The starting design is an antibody Fv, with a heavy chain (HC) and a light chain (LC), that sits across helices and a connecting loop of a plant Retrotransposon Copia-like N-terminal domain-containing protein. The structures and binding effects described here all come from prediction, not measurement.

Target: MAMSGAKFEVVKFNGEGNFGLWQTRVKDLLAQQGILKALQSTKPASMEDEDWEELQQRATGTIRLCLADDIMYHVMDLTSPREIWSKLESQFMS

Starting design: VH: EVQLVQSGAEVKKPGASVKVSCKASGYTFTNYAMSWVRQAPGQRLEWMGYILPKNGKTKYNEKFTGRVTITRDTSASTAYMELSSLRSEDTAVYYCAREPNSSSSDYFDYEIYWGQGTLVTVSS VL: DIQMTQSPSSLSASVGDRVTITCRASQDIEETLNWYQQKPGKAPKLLLYYAKVLASGVPSRFSGSGSGTDYTLTISSLQPEDFATYFCQQDYDDSWTFGGGTKVEIK

A model of the two together, with the target as the first chain:
Amino acid sequence: MAMSGAKFEVVKFNGEGNFGLWQTRVKDLLAQQGILKALQSTKPASMEDEDWEELQQRATGTIRLCLADDIMYHVMDLTSPREIWSKLESQFMS
Amino acid sequence: EVQLVQSGAEVKKPGASVKVSCKASGYTFTNYAMSWVRQAPGQRLEWMGYILPKNGKTKYNEKFTGRVTITRDTSASTAYMELSSLRSEDTAVYYCAREPNSSSSDYFDYEIYWGQGTLVTVSS
Amino acid sequence: DIQMTQSPSSLSASVGDRVTITCRASQDIEETLNWYQQKPGKAPKLLLYYAKVLASGVPSRFSGSGSGTDYTLTISSLQPEDFATYFCQQDYDDSWTFGGGTKVEIK
């Protein structure tokens, strides 16, 4: 995965290894993108609904790109970053 | 270049009102919430409220409910904060600050721009 | 209302020293924390956002860390121009709350 003119490494989570470290790296990526707030459970009232939806879609896209295909199937039908995040935590955080 | 230019210093008597303006330039005024924050001498910054310029929706810090009114004029790209029933404790520098709530999906900039501040002195 | 507790309230340090300032939120704010520098008579200047991301044009000697309720601003090698007040601000809820500030004085 690459942004325009940039390279970075995010190892796709495949169900093995260090889930907590993966979470930290994805949060760092969302923060660098300026969209970490997308993980909040409720929309800030200062934000327009359209802007919140765009933030949600971008964060969802980023998270999905950091998942291996087998893991992706667990969250394919979830529409919000918070839901995906919570689902992965329930399955892989011990 | 983003700029927030505020109206000049004011001296007021207790019981009066003050209205501070904040003229925005260098960006699309209606795309970002505008907050108002004050700082009394030697004290921490204190959030007063915000306005969404697109529709005029506001939210106020409960401490100021009933005394603060935040408005805007979208044709002038200007936000206003009016504080009524002034007391000596309201002596402070008042700032406008543009929130980083971007509606542009092409940018991931997280920036907060501040006006230069407006000193309001309340003295009897 | 999310309370932000900042320490120390002031400190004195020499040029070149490592300076650490802490901020504690009364609840988990999920890293939605900003750090500011304010010099006398000036508007605040954003240093870091989302706890650890440097704002544009901010020198790399400034860094941030923390998660949940506990956050830290570090200046790795204090410079004379770093004399200022530093404060944190939560942006988790729809209202901003600020720390009490830390005045950094250069010996």
């Amino acid at each position: 995965m690459a942004m325009s003119g940039a390279k970075f490494e995010v190892v796709k989570f495949n169900g093995e290894g260090n889930f907590g470290l993966w979470q930290t790296r994805v949060k760092d990526l969302l923060a660098q993108q300026g969209i970490l707030k997308a993980l909040q459970s409720t929309k800030p009232a200062s934000m327009e609904d359209e802007d919140w939806e765009e933030l949600q879609q971008r964060a969802t896209g980023t998270i999905r790109l950091c998942l291996a295909d087998d893991i992706m199937y667990h969250v394919m039908d979830l529409t919000s970053p918070r839901e995906i995040w919570s689902k992965l935590e329930s399955q892989f955080m011990s | 270049e983003v700029q927030l230019v505020q109206s000049g210093a004011e001296v007021k008597k207790p019981g009066a009102s003050v209205k501070v303006s904040c003229k925005a330039s260098g960006y699309t005024f209606t795309n970002y919430a505008m907050s108002w924050v004050r700082q009394a001498p030697g004290q921490r910054l204190e959030w007063m409220g915000y306005i969404l310029p697109k529709n005029g929706k506001t939210k106020y810090n409960e401490k100021f409910t009933g005394r603060v009114t935040i408005t805007r004029d979208t044709s002038a790209s200007t936000a206003y904060m009016e504080l009524s029933s002034l007391r000596s404790e309201d002596t402070a520098v008042y700032y406008c600050a543009r929130e980083p709530n971007s509606s542009s999906s092409d940018y991931f900039d997280y920036e907060i721009y501040w006006g230069q501040g407006t000193l309001v002195t309340v003295s009897s | 209302d999310i309370q932000m507790t900042q320490s120390p309230s002031s400190l004195s340090a020499s040029v070149g020293d490592r300076v650490t300032i802490t901020c504690r939120a009364s609840q988990d704010i999920e890293e939605t924390l900003n750090w500011y520098q304010q010099k006398p008579g000036k508007a605040p200047k954003l240093l870091l956002y989302y706890a650890k991301v440097l704002a544009s044009g901010v020198p790399s000697r400034f860094s941030g860390s923390g998660s949940g309720t506990d956050y830290t601003l570090t200046i790795s090698s204090l410079q004379p121009e770093d004399f200022a007040t530093y404060f944190c601000q939560q942006d988790y809820d729809d209202s901003w709350t600020f720390g009490g500030g830390t005045k950094v004085e250069i010996k």

Numbering runs sequentially along each chain, and residues without an HC or LC label belong to the target. The LC covers the stretch from Lys27 to Gln40, where LC Tyr50 lies against Ala31, Gly34, Leu36 and Lys37. Salt bridges join LC Glu31 to Lys27, LC Lys52 to Asp28, LC Asp91 to Lys37 and LC Glu30 to Arg82. The chains meet at the target loop around Ser46, which LC Asp94 approaches along with HC Tyr50, HC Leu52 and HC Glu99. CDR-H3 also reaches the helix bearing Glu54 and Arg58.

Each candidate is built on, and compared with, the baseline: the best design so far.

Q: Could HC L52K with LC E30M give the binder a tighter hold on the target?

A: Yes, a tighter hold is predicted. In CDR-H2, HC Leu52 only packs against target Ser46. Lysine keeps that contact and adds a salt bridge to Glu48 and a hydrogen bond to the Ala45 backbone, although it comes near the like-charged Lys43. In CDR-L1, methionine trades the Arg82 salt bridge for nonpolar contact with Leu39. Either change could supply the gain, and both enter the baseline.

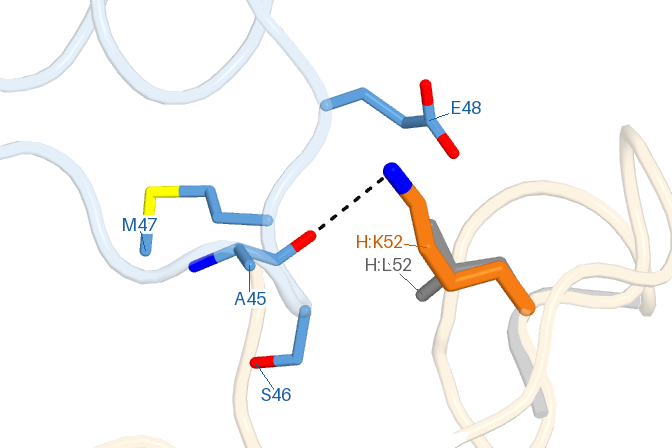
HC L52K beside Ala45, Ser46, Met47 and Glu48, with the old side chain gray, the new one orange and target residues blue. Dashes in these pictures mark polar contacts in a single prediction; the discussion ignores those that don't recur across predictions.

Q: Judge the HC S105A plus LC D94G variant: does binding to the target drop?

A: Yes, predicted binding drops sharply. HC position 105 only grazes target Arg58 as either serine or alanine. LC Asp94, in CDR-L3, rests on Pro44 and Ala45 and hydrogen-bonds to the backbone of Ala45 and Ser46, whereas glycine hardly reaches that loop. Losing this anchor is the likelier cause, though the two changes are not separated. Neither is kept.

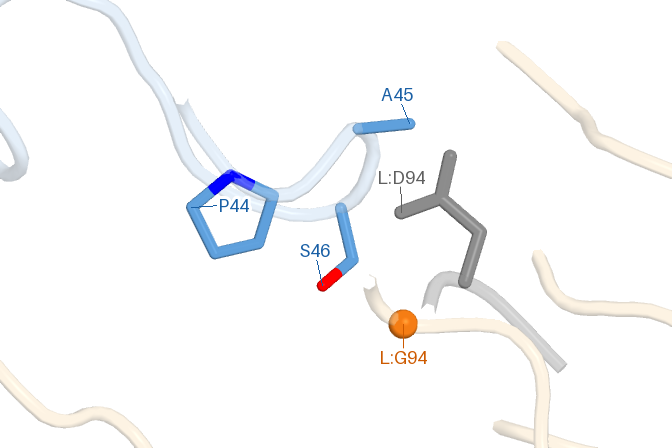
LC D94G next to target Pro44, Ala45 and Ser46.

Q: Verdict on HC Y50A?

A: Detrimental to predicted binding. HC Tyr50, in CDR-H2, leans on target Ser46 and hydrogen-bonds to its backbone, while alanine makes no lasting contact. The hydrogen bonds from HC Lys52 to Ala45 and from HC Glu99 to Ser46 disappear too. So small a side chain probably leaves the target loop poorly supported, and the baseline stands.

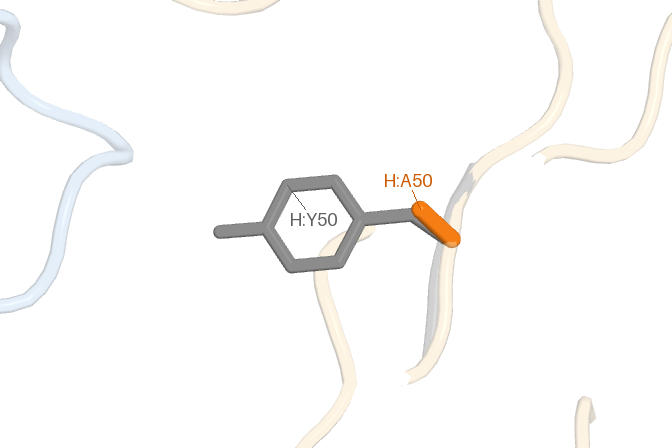
HC Y50A, with the old binder overlaid on the new pose and no target residue near enough to be drawn.

Q: Could HC K52N with LC D94S strengthen the binder's hold?

A: No, the modelled hold is looser. HC Asn52 can hydrogen-bond to target Glu48, but it gives up lysine's salt bridge and its contacts with Ala45 and Ser46. LC Ser94 merely brushes Pro44 and Ala45, without aspartate's backbone hydrogen bonds. New bonds from HC Tyr50 to Ala45 and HC Asn55 to Glu48 apparently do not compensate. Both changes thin the contact with the same loop, so either may be responsible, and both are discarded.

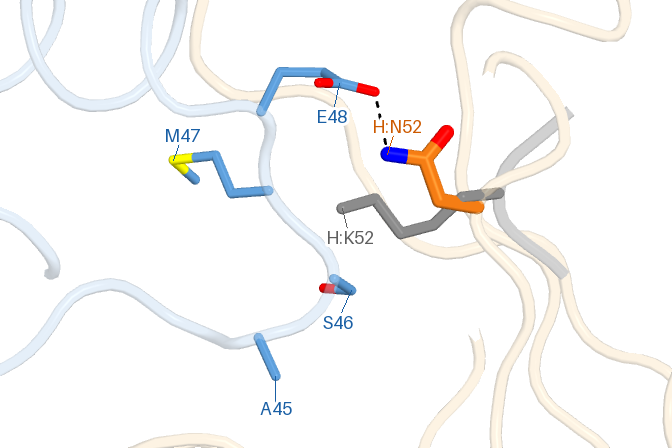
HC K52N alongside target Ala45, Ser46, Met47 and Glu48.

Q: Judge the HC S105D plus LC M30D variant: does binding drop?

A: Yes, computed binding drops. HC Asp105 loses serine's faint contact with target Arg58 and forms no salt bridge to it. LC Asp30 abandons methionine's packing on Leu39 and only skims Leu36 and Arg82. The lost packing is a plausible cause, but the changes come together, and neither is retained.

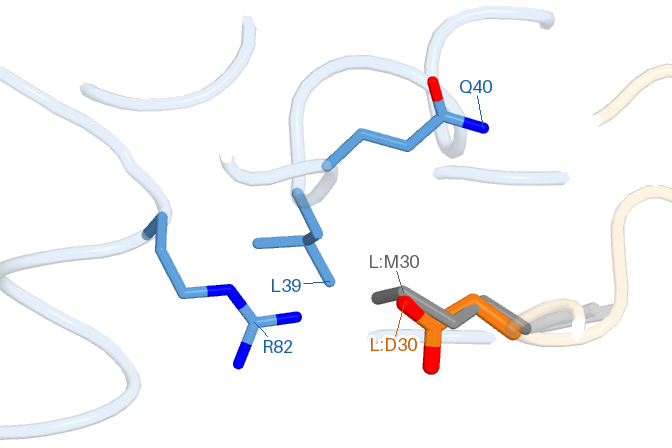
LC M30D near target Leu39, Gln40 and Arg82.

Q: Verdict on HC Y50L?

A: Beneficial, by prediction. Leucine cannot make tyrosine's hydrogen bond to the target Ser46 backbone, but it still packs against that residue, and HC Ala33 now does too. HC Lys52 loses its bond to Ala45. Taken with the alanine result, this suggests that the position needs enough bulk to meet Ser46 but can do without the hydroxyl, and that leucine lets the loop settle more snugly. HC Y50L joins the baseline.

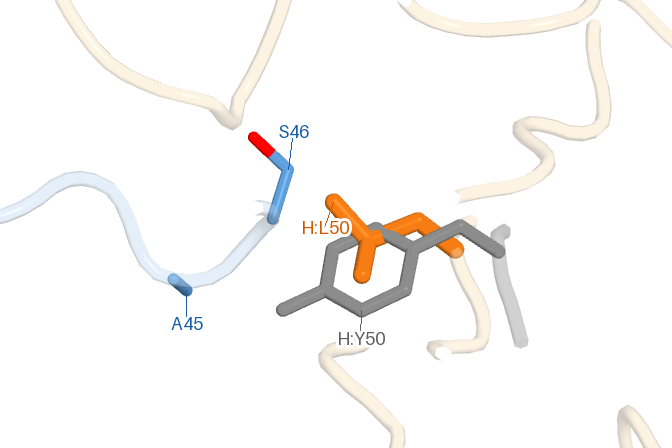
HC Y50L beside target Ala45 and Ser46.

Q: Could HC K52M tighten the hold on the target?

A: No, the predicted hold stays similar. Methionine gives up the salt bridge to target Glu48, but it also removes the like-charge encounter with Lys43. It keeps lysine's packing on Ser46 and Glu48 and adds Met47. These effects may cancel, which suggests that a long, flexible side chain can serve here without a charge. The baseline keeps lysine.

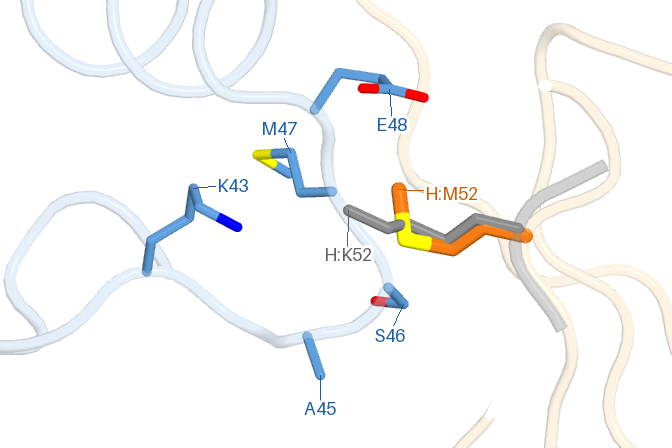
HC K52M among target Lys43, Ala45, Ser46, Met47 and Glu48.

Q: Judge the LC T32D variant: does binding drop?

A: No, predicted binding climbs. LC Thr32, in CDR-L1, scarcely reaches target Gln40. Aspartate hydrogen-bonds to it and forms a salt bridge with Lys37, which already pairs with LC Asp91. LC Met30 gains contact with Gln40, while the LC Tyr92 backbone loses its hydrogen bond there. A carboxylate seems well suited to a spot facing both a positive charge and an amide donor. The change is carried forward.

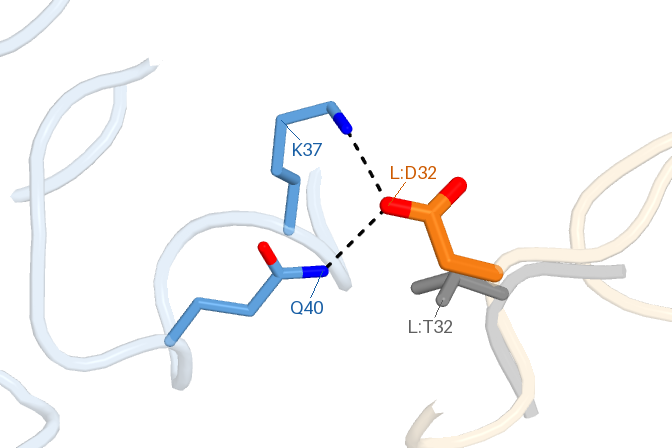
LC T32D with target Lys37 and Gln40.

Q: Verdict on LC E31I?

A: Strongly detrimental in the prediction. LC Glu31 forms a salt bridge with target Lys27, which isoleucine replaces with packing on Leu36. Its CDR-L1 neighbors suffer as well: LC Met30 comes off Leu39 and Gln40, and LC Asp32 loses its hydrogen bond to Gln40. The charge pair may help keep this whole binder loop in place. Glutamate stays.

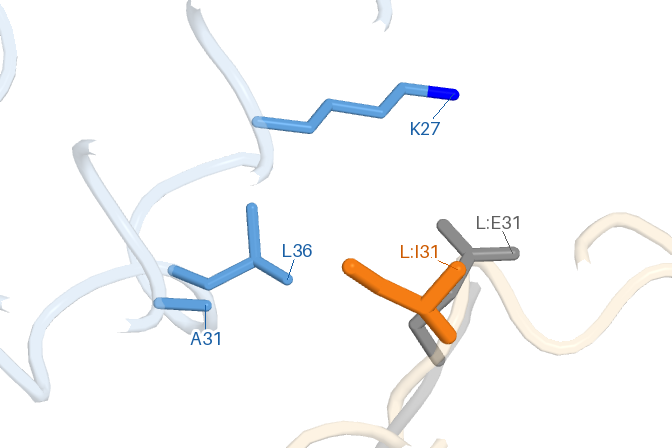
LC E31I near target Lys27, Ala31 and Leu36.

Q: Could HC N31S give a tighter hold?

A: No, the hold is expected to be about the same. HC Asn31, in CDR-H1, has only glancing contact with target Asp51, and serine has no steady partner. At the rim of the interface there appears to be little to lose with this swap. The baseline is unchanged.

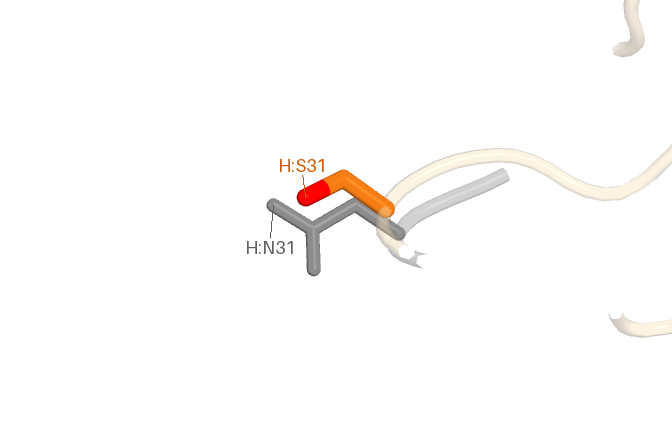
HC N31S, with no target residue close enough to appear.

Q: Judge the HC A33V variant: does binding drop?

A: Yes, modelled binding drops. HC Ala33, also in CDR-H1, packs against target Ser46, yet the larger valine makes only marginal contact. The branched side chain may fit the space poorly and hold the loop away, though the contacts alone do not establish that. Alanine remains.

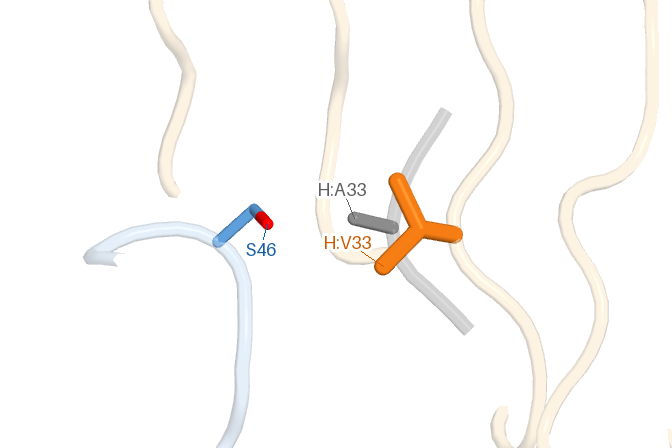
HC A33V beside target Ser46.

Q: Verdict on HC S103T with HC Y107D?

A: Beneficial, as computed. Both changes lie in CDR-H3. HC Ser103 packs only against target Asp51, whereas threonine hydrogen-bonds to Asp51 and extends the packing to Glu54 and Leu55. Its extra methyl group plausibly improves the fit to this helix while its hydroxyl serves the acid. HC position 107 has no steady target contact as this baseline's tyrosine or as aspartate, but an indirect effect cannot be excluded. Both changes pass into the baseline.

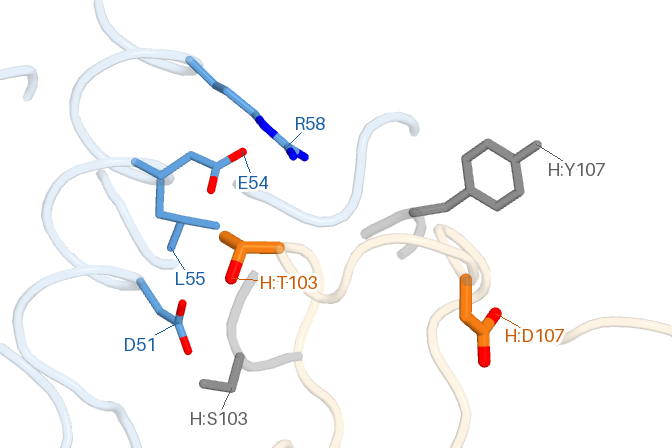
HC S103T and HC Y107D, with the old binder overlaid on the new pose and target Asp51, Glu54, Leu55 and Arg58 drawn.

Q: Could LC Y50L give the binder a firmer hold?

A: No, a much looser hold is predicted. LC Tyr50, in CDR-L2, spans target Ala31, Gly34, Leu36 and Lys37 and hydrogen-bonds to the Lys37 backbone. Leucine retains only the contact with Leu36, and the binder shifts on the target. HC Phe108 and HC Tyr110 pick up contacts around Gly34, while HC Leu50 leaves Ser46 and HC Lys52 loses packing on Glu48. The broad ring and its hydroxyl appear to fix the binder's position, so tyrosine is kept.

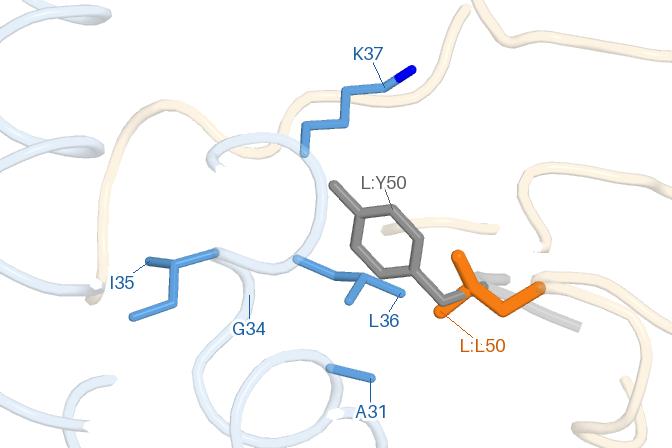
LC Y50L against target Ala31, Gly34, Ile35, Leu36 and Lys37.

Q: Judge the LC E31Y variant: does binding drop?

A: Yes, predicted binding falls steeply. Like isoleucine, tyrosine exchanges the salt bridge to target Lys27 for packing on Leu36, and LC Met30 again leaves Leu39. Farther away, HC Lys59 loses contact with Ala45, and HC Thr103 loses its hydrogen bond to Asp51. That an aliphatic and an aromatic replacement fare alike points to the missing negative charge. The baseline stands.

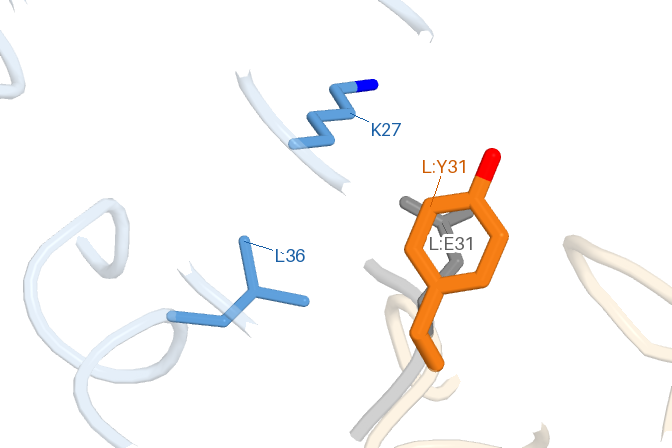
LC E31Y near target Lys27 and Leu36.

Q: Verdict on HC K52N with HC T103S?

A: Highly detrimental to expected binding. HC Asn52 again makes just a hydrogen bond to target Glu48, losing lysine's salt bridge and its packing on Ser46 and Glu48. HC Ser103 keeps the hydrogen bond to Asp51 and the packing on Asp51 and Glu54, but no longer reaches Leu55. Shortening side chains at two separate patches probably explains the loss, though their shares are unknown. Neither change is adopted.

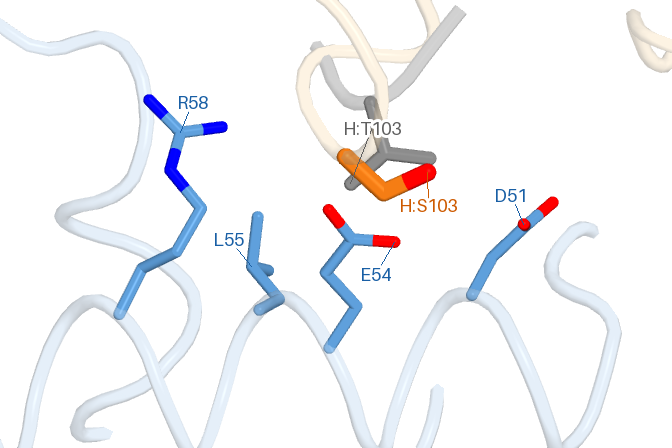
HC T103S beside target Asp51, Glu54, Leu55 and Arg58.

The best design overall carries HC Y50L, L52K, S103T and Y107D, together with LC E30M and T32D. It is predicted to bind far better than the starting design, and its interface is modelled with confidence.

Final design: VH: EVQLVQSGAEVKKPGASVKVSCKASGYTFTNYAMSWVRQAPGQRLEWMGLIKPKNGKTKYNEKFTGRVTITRDTSASTAYMELSSLRSEDTAVYYCAREPNSTSSDDFDYEIYWGQGTLVTVSS VL: DIQMTQSPSSLSASVGDRVTITCRASQDIMEDLNWYQQKPGKAPKLLLYYAKVLASGVPSRFSGSGSGTDYTLTISSLQPEDFATYFCQQDYDDSWTFGGGTKVEIK

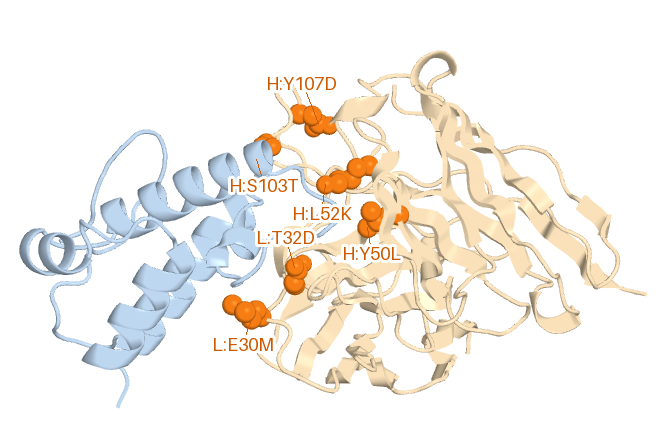
The whole final complex, with the target pale blue, the binder pale orange and the side chains that differ from the start shown as orange spheres.

On the target's Lys27 to Gln40 stretch, the predictions favor acids facing the lysines: LC Glu31 for Lys27, and LC Asp32 alongside LC Asp91 for Lys37. They also favor the broad aromatic LC Tyr50 over Ala31, Gly34, Leu36 and Lys37. LC Met30 covers Leu39 and Gln40, although its benefit is seen only in a paired change.

At the Pro44 to Glu48 loop, the predictions favor a close fit, with a small HC Ala33 and a medium, nonpolar HC Leu50 against Ser46, and a long lysine or methionine at HC position 52. Paired changes also support LC Asp94 for bonding to the loop backbone, and HC Thr103 for combining a hydrogen bond with packing on the Asp51 to Leu55 helix.

The predictions argue most strongly against trading the Lys27 salt bridge for hydrophobic contact or replacing LC Tyr50 with leucine. They also disfavor alanine at HC position 50, valine at HC position 33 and, less certainly, shorter side chains at HC position 52 and LC position 94.